Mutations in a minibinder against a MerR-type domain protein

The starting design was a 70-residue minibinder that laid two helices against an HTH merR-type domain-containing protein from Hyphomicrobiales.

Target sequence: MSRPSFALAAASTHEGRSPNPAATETESVGGFTISDLARDFDVTLRTLRFYESRGLLAPARSGMTRIYSSRDRARLALILKGKQLGFTLVEIRAMLANEEKKGEAAEGSASVGGLQLSHEQVTEQLELLRSQRKEIEEAIAELEATQARFRKA

Starting design: QSLIDRLAFRKFQKKKIDLKIKFLEKIREMIEKGSSDEEVERTIAEYLQALPELREEYAFEEEERARAAQ

The predicted pose of the binder on its target:
């Protein structure tokens, strides 16, 4: 059911509007509230505050309200991708810092889901994973030995 | 069945780590060769597809073990 007269008036008002300059400039320049990001990325408000406390996000303030820029939104996307790939928040923070410092990070690195990974970072992660694999292999060997004892009993 | 379940879980953990090691080894090789962004993104997509498939396989096997134990 269309609402031509009311919808047209509302669209006219909103399309030409200049609401509160501070609030409009923040929202117009890509300002997002904490609730906007939580909804858009399906994360909790607590998670967003935690990332802020770890220096991963740095929202501005409009009064008591946190306002995230479009750059902050892009950083959140990268944080979540890095977690999906299995990196720690410390590693992700280092990768985000590298991203900000250069466009020349392309030498000796690759863009992985938008994060710049250096040869050194990948090598360090591989060393950690190989150590973890060894621990798991030892645990499997112990369980298999225990299982073999049950079959003999 | 606690022993069987613990062993299955550890083997699942190992499969995940093996997959991630293989992924990162390919990424390191691509960095060394100067591979294109498109080649890197394909490798990422393969990894991200393989990981949930592995999780689904484990979940199904866990359900089968639970049914067999009743």
């Amino acid at each position: 059911m269309s609402r031509p007269s009311f919808a047209l008036a509302a669209a006219s008002t909103h399309e030409g509007r200049s609401p509160n300059p501070a609030a409009t400039e923040t929202e117009s320049v890509g300002g997002f509230t904490i609730s906007d990001l939580a909804r858009d990325f399906d994360v909790t408000l607590r998670t967003l505050r935690f990332y802020e406390s770890r220096g991963l996000l740095a929202p501005a303030r409009s009064g008591m309200t946190r306002i995230y820029s479009s750059r902050d939104r892009a950083r959140l996307a990268l944080i979540l991708k890095g977690k999906q790939l299995g990196f720690t928040l410390v590693e992700i923070r280092a990768m985000l810092a590298n991203e900000e410092k250069k466009g020349e990070a392309a030498e000796g690195s690759a863009s992985v889901g938008g994060l710049q990974l250096s040869h050194e970072q990948v090598t360090e992660q591989l060393e950690l994973l190989r150590s973890q694999r060894k621990e798991i292999e030892e645990a499997i060997a112990e369980l298999e030995a225990t299982q073999a004892r049950f079959r003999k009993a | 069945q606690s022993l069987i379940d613990r062993l299955a879980f550890r083997k699942f953990q190992k499969k995940k780590i093996d997959l991630k090691i293989k992924f990162l080894e390919k990424i390191r090789e691509m960095i060394e060769k100067g591979s294109s962004d498109e080649e890197v993104e394909r490798t990422i997509a393969e990894y991200l597809q393989a990981l949930p498939e592995l999780r689904e396989e484990y979940a199904f096997e866990e359900e089968e073990r639970a049914r067999a134990a009743q």

Binder helix 1 ran along the target's helical stretch from H119 to F150. Binder L3, L7, I17, I21 and L24 met a hydrophobic stripe that included target L126, L129, I136, I140 and L143, with salt bridges alongside. Binder helix 2 reached a separate patch around target Q84, L85 and V112. All structures and outcomes were computed, so statements about binding describe predicted interface quality, untested by experiment.

Trial 1. K11H changed a helix 1 lysine that lay against target I140 and formed a salt bridge with target E144. Predicted binding stayed level with the start, which remained the running best. Histidine kept the I140 contact but lost the salt bridge, suggesting that this ion pair contributed little.

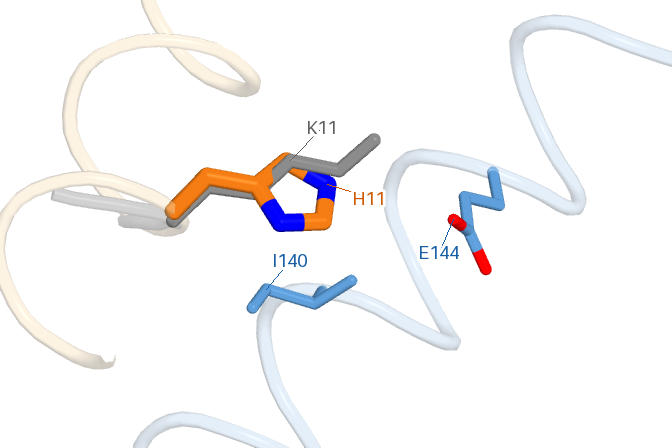
Binder mutation K11H near target I140 and E144, with the old side chain gray, the new one orange and target residues blue. Here and below, any dashes link polar atoms that lie close in one sampled model; the text follows the consensus of the predictions, so the two can differ.

Trial 2. K20I and F23V were made together in helix 1. Binder K20 had hydrogen-bonded to the backbone of target G86 and touched target L129, while binder F23 only grazed target V112. The pair was computed to be neutral and was not kept. Isoleucine retained L129 without the hydrogen bond, and valine made no lasting contact. Neither lost interaction appeared essential in this design.

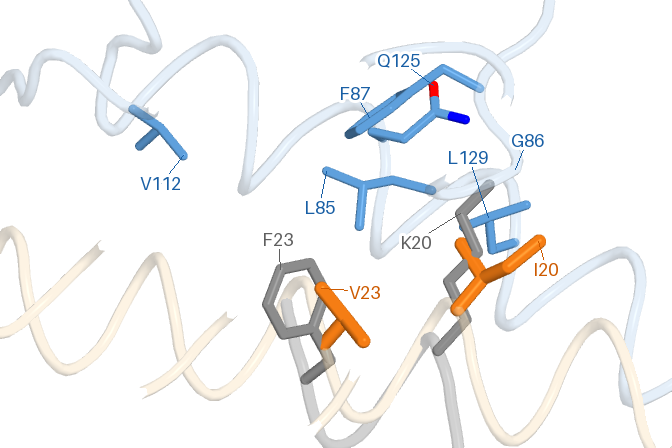
Binder mutations K20I and F23V with target G86, F87, V112 and L129.

Trial 3. R6S shortened a helix 1 residue resting on target L143, and E38D shortened a helix 2 residue with no stable target contact. The variant matched the running best in silico and was set aside. Serine still reached L143 and aspartate stayed off the interface, so arginine's length and charge seemed dispensable here.

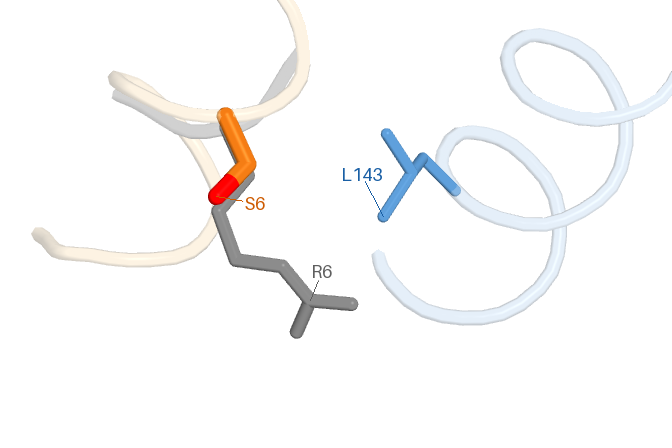
Binder mutation R6S beside target L143.

Trial 4. L7Q and R10K altered neighboring turns of helix 1, where leucine touched target I140, L143 and E144, and arginine touched I140. Expected binding was about the same, and neither was carried forward. Glutamine kept only L143 of those partners but hydrogen-bonded to target Q147. Lysine met target A139 and I140, and binder K14 gained target I136. The new contacts may have offset the lost hydrophobic packing.

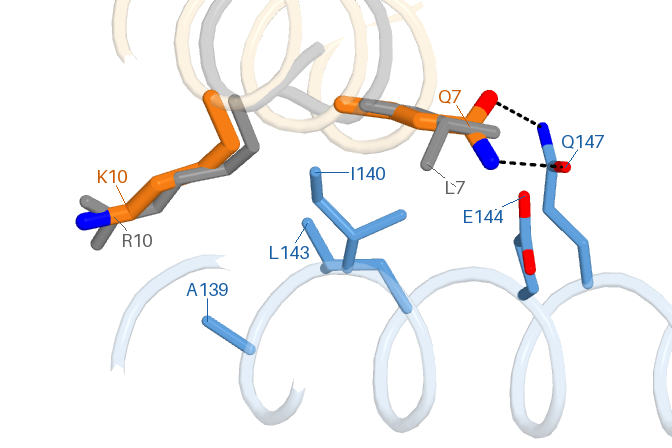
Binder mutations L7Q and R10K with target A139, I140, L143, E144 and Q147.

Trial 5. L3M replaced a helix 1 leucine nestled against target L143, T146, Q147 and F150, while L48F replaced a helix 2 leucine on target Q84 and L85. The modelled interface held level, leaving the running best unchanged. Methionine reached only L143 and T146, and phenylalanine kept its predecessor's partners. Binder V40 gained target A110 as binder I27 lost target V112. These hydrophobic exchanges seemed to redistribute packing without net benefit.

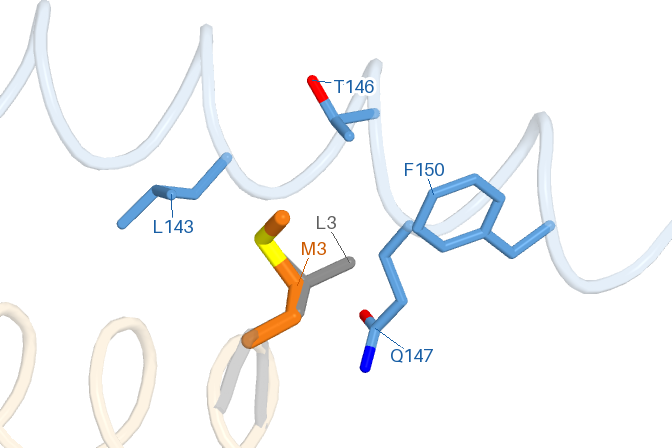
Binder mutation L3M with target L143, T146, Q147 and F150.

Trial 6. Y47F removed the hydroxyl from a helix 2 tyrosine that leaned on target L85. It was predicted to leave binding much as it was, and tyrosine stayed. Phenylalanine had no persistent target contact. Binder L24 and V40 picked up target F87 and V112, respectively, while binder R28 lost target V122, so small shifts elsewhere may have compensated.

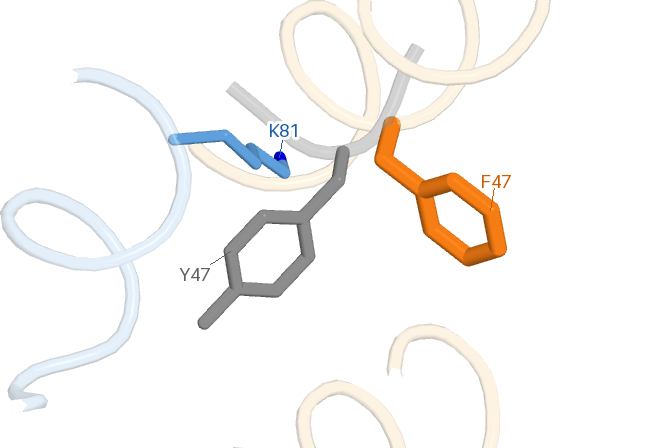
Binder mutation Y47F near target K81, with the old binder superimposed on the new pose.

Trial 7. F23V was made alone, removing the helix 1 ring that skimmed target V112. The computed effect was neutral, and the start remained the running best. Valine did not engage the target. Binder I27 moved from target V112 to L117, binder L24 met target F87, and binder D37 hydrogen-bonded to the backbone of target S111. A ring so lightly engaged apparently cost little to remove.

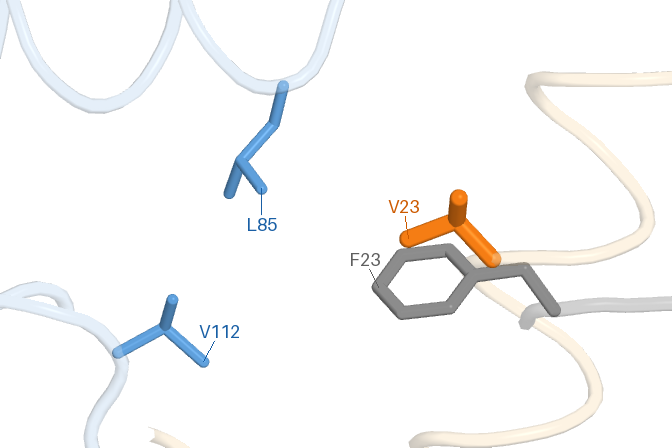
Binder mutation F23V with target L85 and V112.

Trial 8. K14Y put an aromatic ring in place of a helix 1 lysine lying across target E137 and I140. The variant was expected to bind comparably and was not retained. Tyrosine contacted target R133, I136 and E137 and hydrogen-bonded to E137, but left I140. This looked like an even trade.

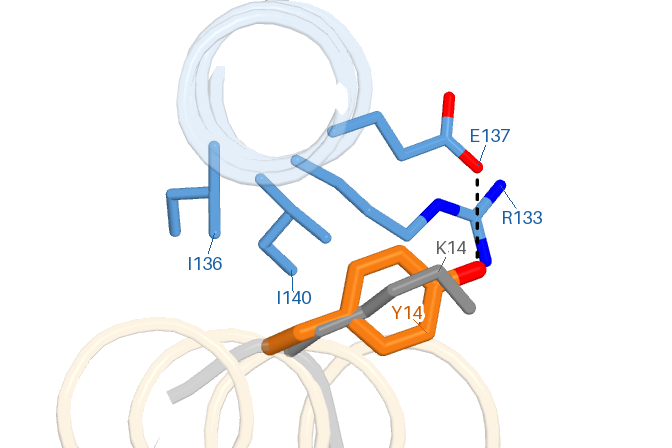
Binder mutation K14Y with target R133, I136, E137 and I140.

Trial 9. I44E and P52K both changed helix 2, where isoleucine touched target V112 and proline had no regular partner on the target. The pair was predicted to improve binding and became the running best. Glutamate formed a salt bridge with target K81, lay against target L85 and hydrogen-bonded to the backbone of target G113. Lysine remained off the interface, although replacing proline can steady a helix. Either mutation could have supplied the gain.

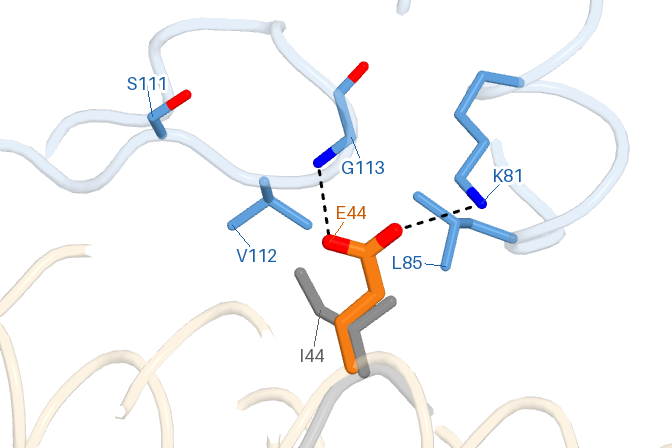
Binder mutation I44E with target K81, L85, V112 and G113.

Trial 10. R10W replaced the helix 1 arginine that rested against target I140. The variant performed like the running best in silico, so arginine stayed. Tryptophan spread over target I136, I140 and L143, while binder K14 gained contact with target R133 and a salt bridge to target E137. The contacts did not explain why this wider coverage brought no advantage.

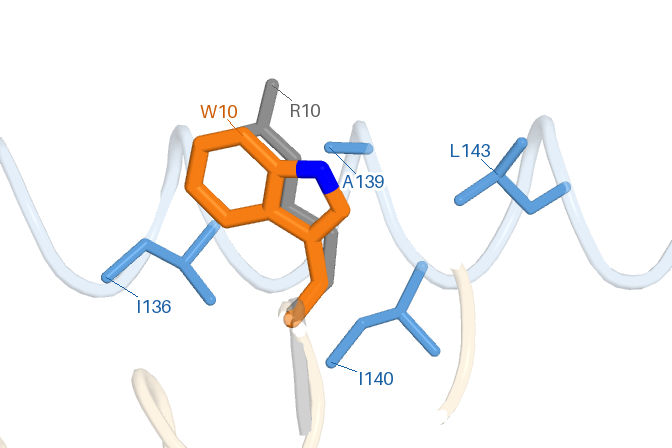
Binder mutation R10W with target I136, A139, I140 and L143.

Trial 11. Q13Y changed a helix 1 glutamine that only brushed target I136. The modelled interface improved, and the mutation joined I44E and P52K in the running best. Tyrosine settled against I136, which binder R10 and K14 now also touched, although binder I17 no longer did. The broad ring probably covered this hydrophobic side chain better than a flexible amide had.

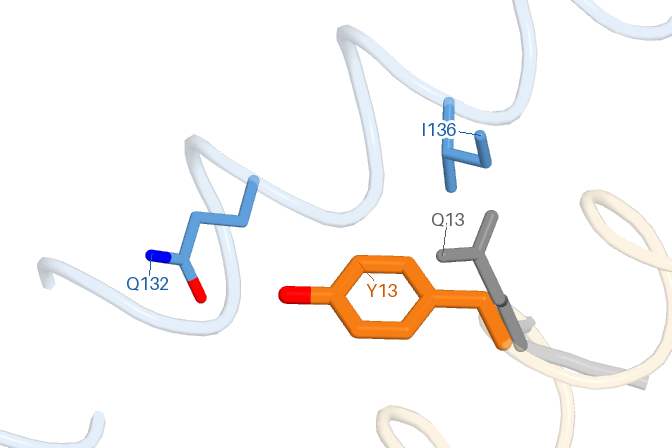
Binder mutation Q13Y with target Q132 and I136.

Trial 12. R6K and I21M were combined in helix 1. Arginine had touched target L143, and isoleucine had sat among target L126, L129, R130 and R133. Predicted binding hardly moved, and both were dropped. Lysine made only marginal contact with L143, while methionine kept all of isoleucine's partners, which may explain the tolerance. Binder E25 lost its salt bridge to R130, and binder R28 lost L126.

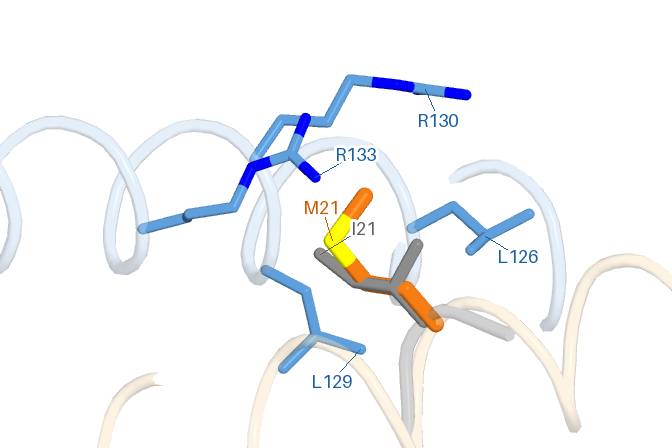
Binder mutation I21M with target L126, L129, R130 and R133.

Trial 13. L51F enlarged a helix 2 residue in glancing contact with target Q84. It was computed to be unfavorable, and leucine was retained. Phenylalanine lay against target G86 in a loop, and binder E44 gained target V112. The rigid ring may have fitted poorly beside that loop, though the contacts alone showed no clear cause.

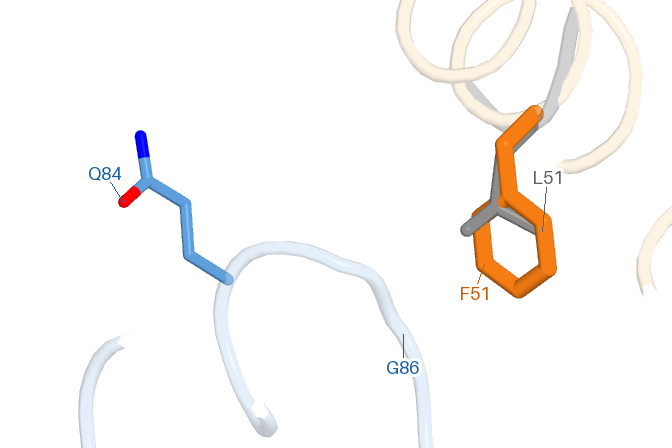
Binder mutation L51F with target Q84 and G86.

Trial 14. K20M and E25Q removed two charges from helix 1. Binder K20 by now touched target G86, F87 and L129, hydrogen-bonded to the G86 backbone and formed a salt bridge with target E91. Binder E25 touched target L126 and paired with target R130. The variant underperformed in silico and was discarded. Both replacements preserved the packing but lost the polar interactions, while binder L24 and E44 gained contacts and binder R28 lost target V122. Loss of the E91 bridge was a plausible cause, since it had been absent when K20I was tolerated, and the R130 bridge had vanished without penalty in trial 12. Neither mutation was tested alone, however.

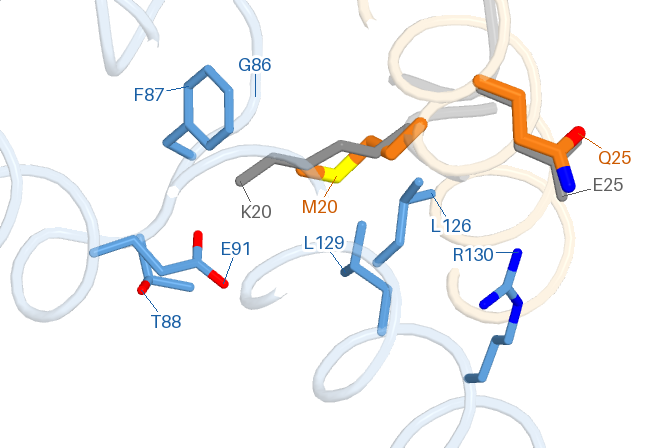
Binder mutations K20M and E25Q with target G86, F87, E91, L126, L129 and R130.

Trial 15. E44T replaced the helix 2 glutamate that paired with target K81, touched target L85 and hydrogen-bonded to the backbone of target G113. The variant was expected to be a stronger binder and became the running best. Threonine kept only L85, but binder L51 now also reached L85, and binder R55 hydrogen-bonded to the backbone of target Q84. A small, uncharged residue may have let helix 2 seat better while avoiding the cost of partly burying a charge.

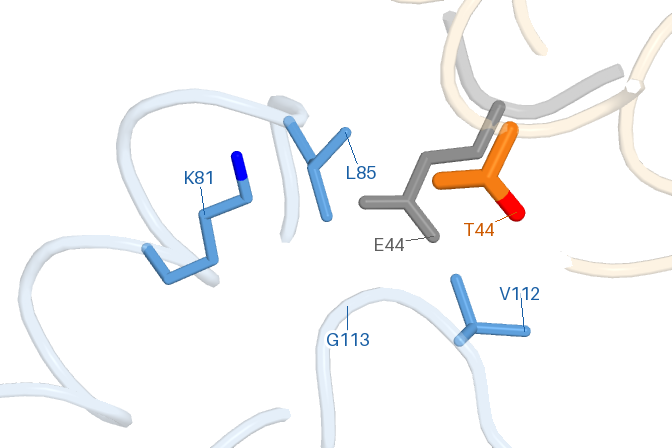
Binder mutation E44T with target K81, L85, V112 and G113.

Trial 16. F23V was applied to the running best, in which the helix 1 phenylalanine rested against target V112. It was predicted to impair binding severely and was rejected. Valine made no sustained target contact. Binder T44 shifted from target L85 to V112, binder L51 lost L85, and binder R55 lost its hydrogen bond to target Q84, although binder L24 gained target V122. The same mutation had been neutral in trial 7, when the ring was scarcely engaged. Here the ring probably supported the seating of helix 2 as well.

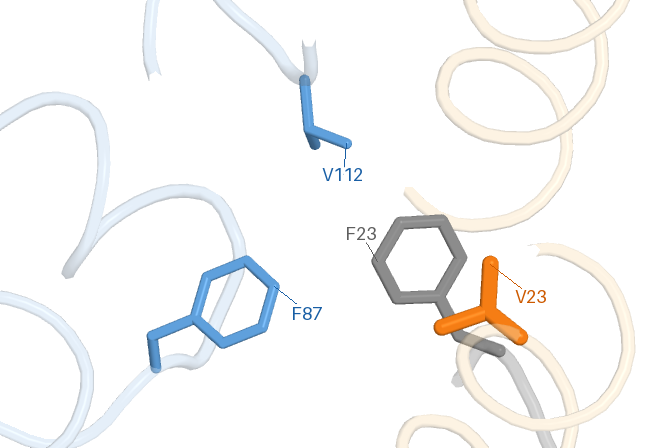
Binder mutation F23V with target F87 and V112.

Trial 17. L3S and R28F changed opposite ends of helix 1. Leucine had contacted target L143, T146, Q147 and F150, while arginine had touched target H119, V122 and L126, close to the like charge of target R130. The pair was computed to be neutral and was not adopted. Serine merely grazed Q147, and phenylalanine kept H119 and V122. Relief of charge repulsion may have balanced the lost packing, or both effects may have been small.

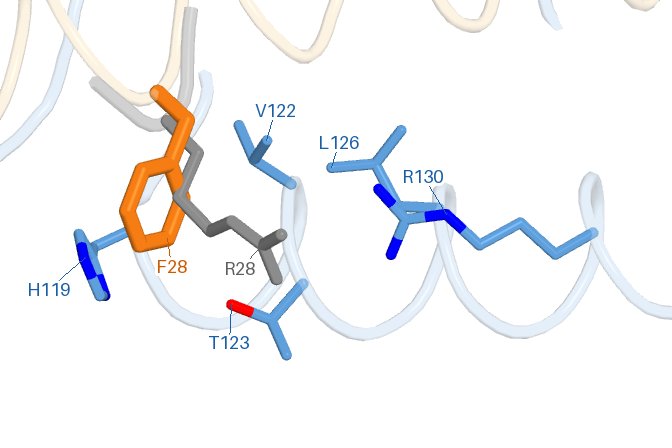
Binder mutation R28F with target H119, V122, L126 and R130.

The overall best was the design from trial 15, carrying Q13Y, I44T and P52K relative to the start. It far outperformed the starting design in silico, and its interface was predicted with confidence.

Final design: QSLIDRLAFRKFYKKKIDLKIKFLEKIREMIEKGSSDEEVERTTAEYLQALKELREEYAFEEEERARAAQ

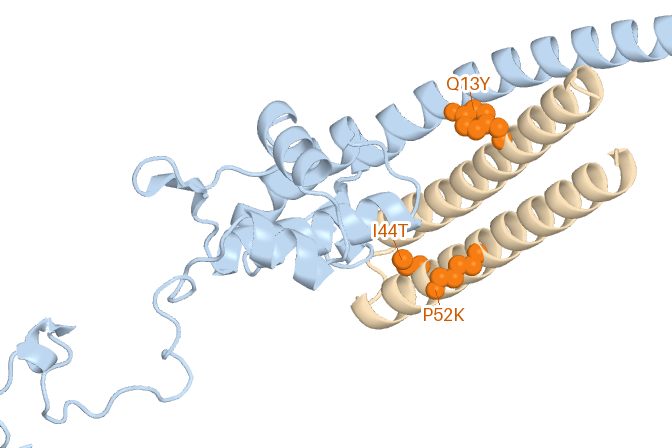
The whole final complex, with the target pale blue, the binder pale orange and side chains that differ from the start as orange spheres.

The predictions favored a long binder helix covering the target's hydrophobic stripe from L126 to F150. Nonpolar side chains at binder positions 3, 7, 17, 21 and 24 lined this face, and tyrosine at 13 was preferred to glutamine over target I136. Binder positions 6, 10, 11 and 14 tolerated the substitutions tried, and extra contacts there brought no predicted gain. The favored design also kept binder K20, reaching target G86 and E91, and acidic residues at binder 18 and 25, facing target R133 and R130.

Around target Q84, L85 and V112, the predictions favored a fit shared between both binder helices: phenylalanine at 23, a small neutral threonine at 44 and leucine at 51, accompanied by binder Y47, L48 and R55. Lysine at binder 52 was carried along without a separate test. Once this arrangement had formed, the models argued against shrinking binder F23 to valine. They also disfavored phenylalanine at binder 51 and the joint removal of the charges at binder 20 and 25.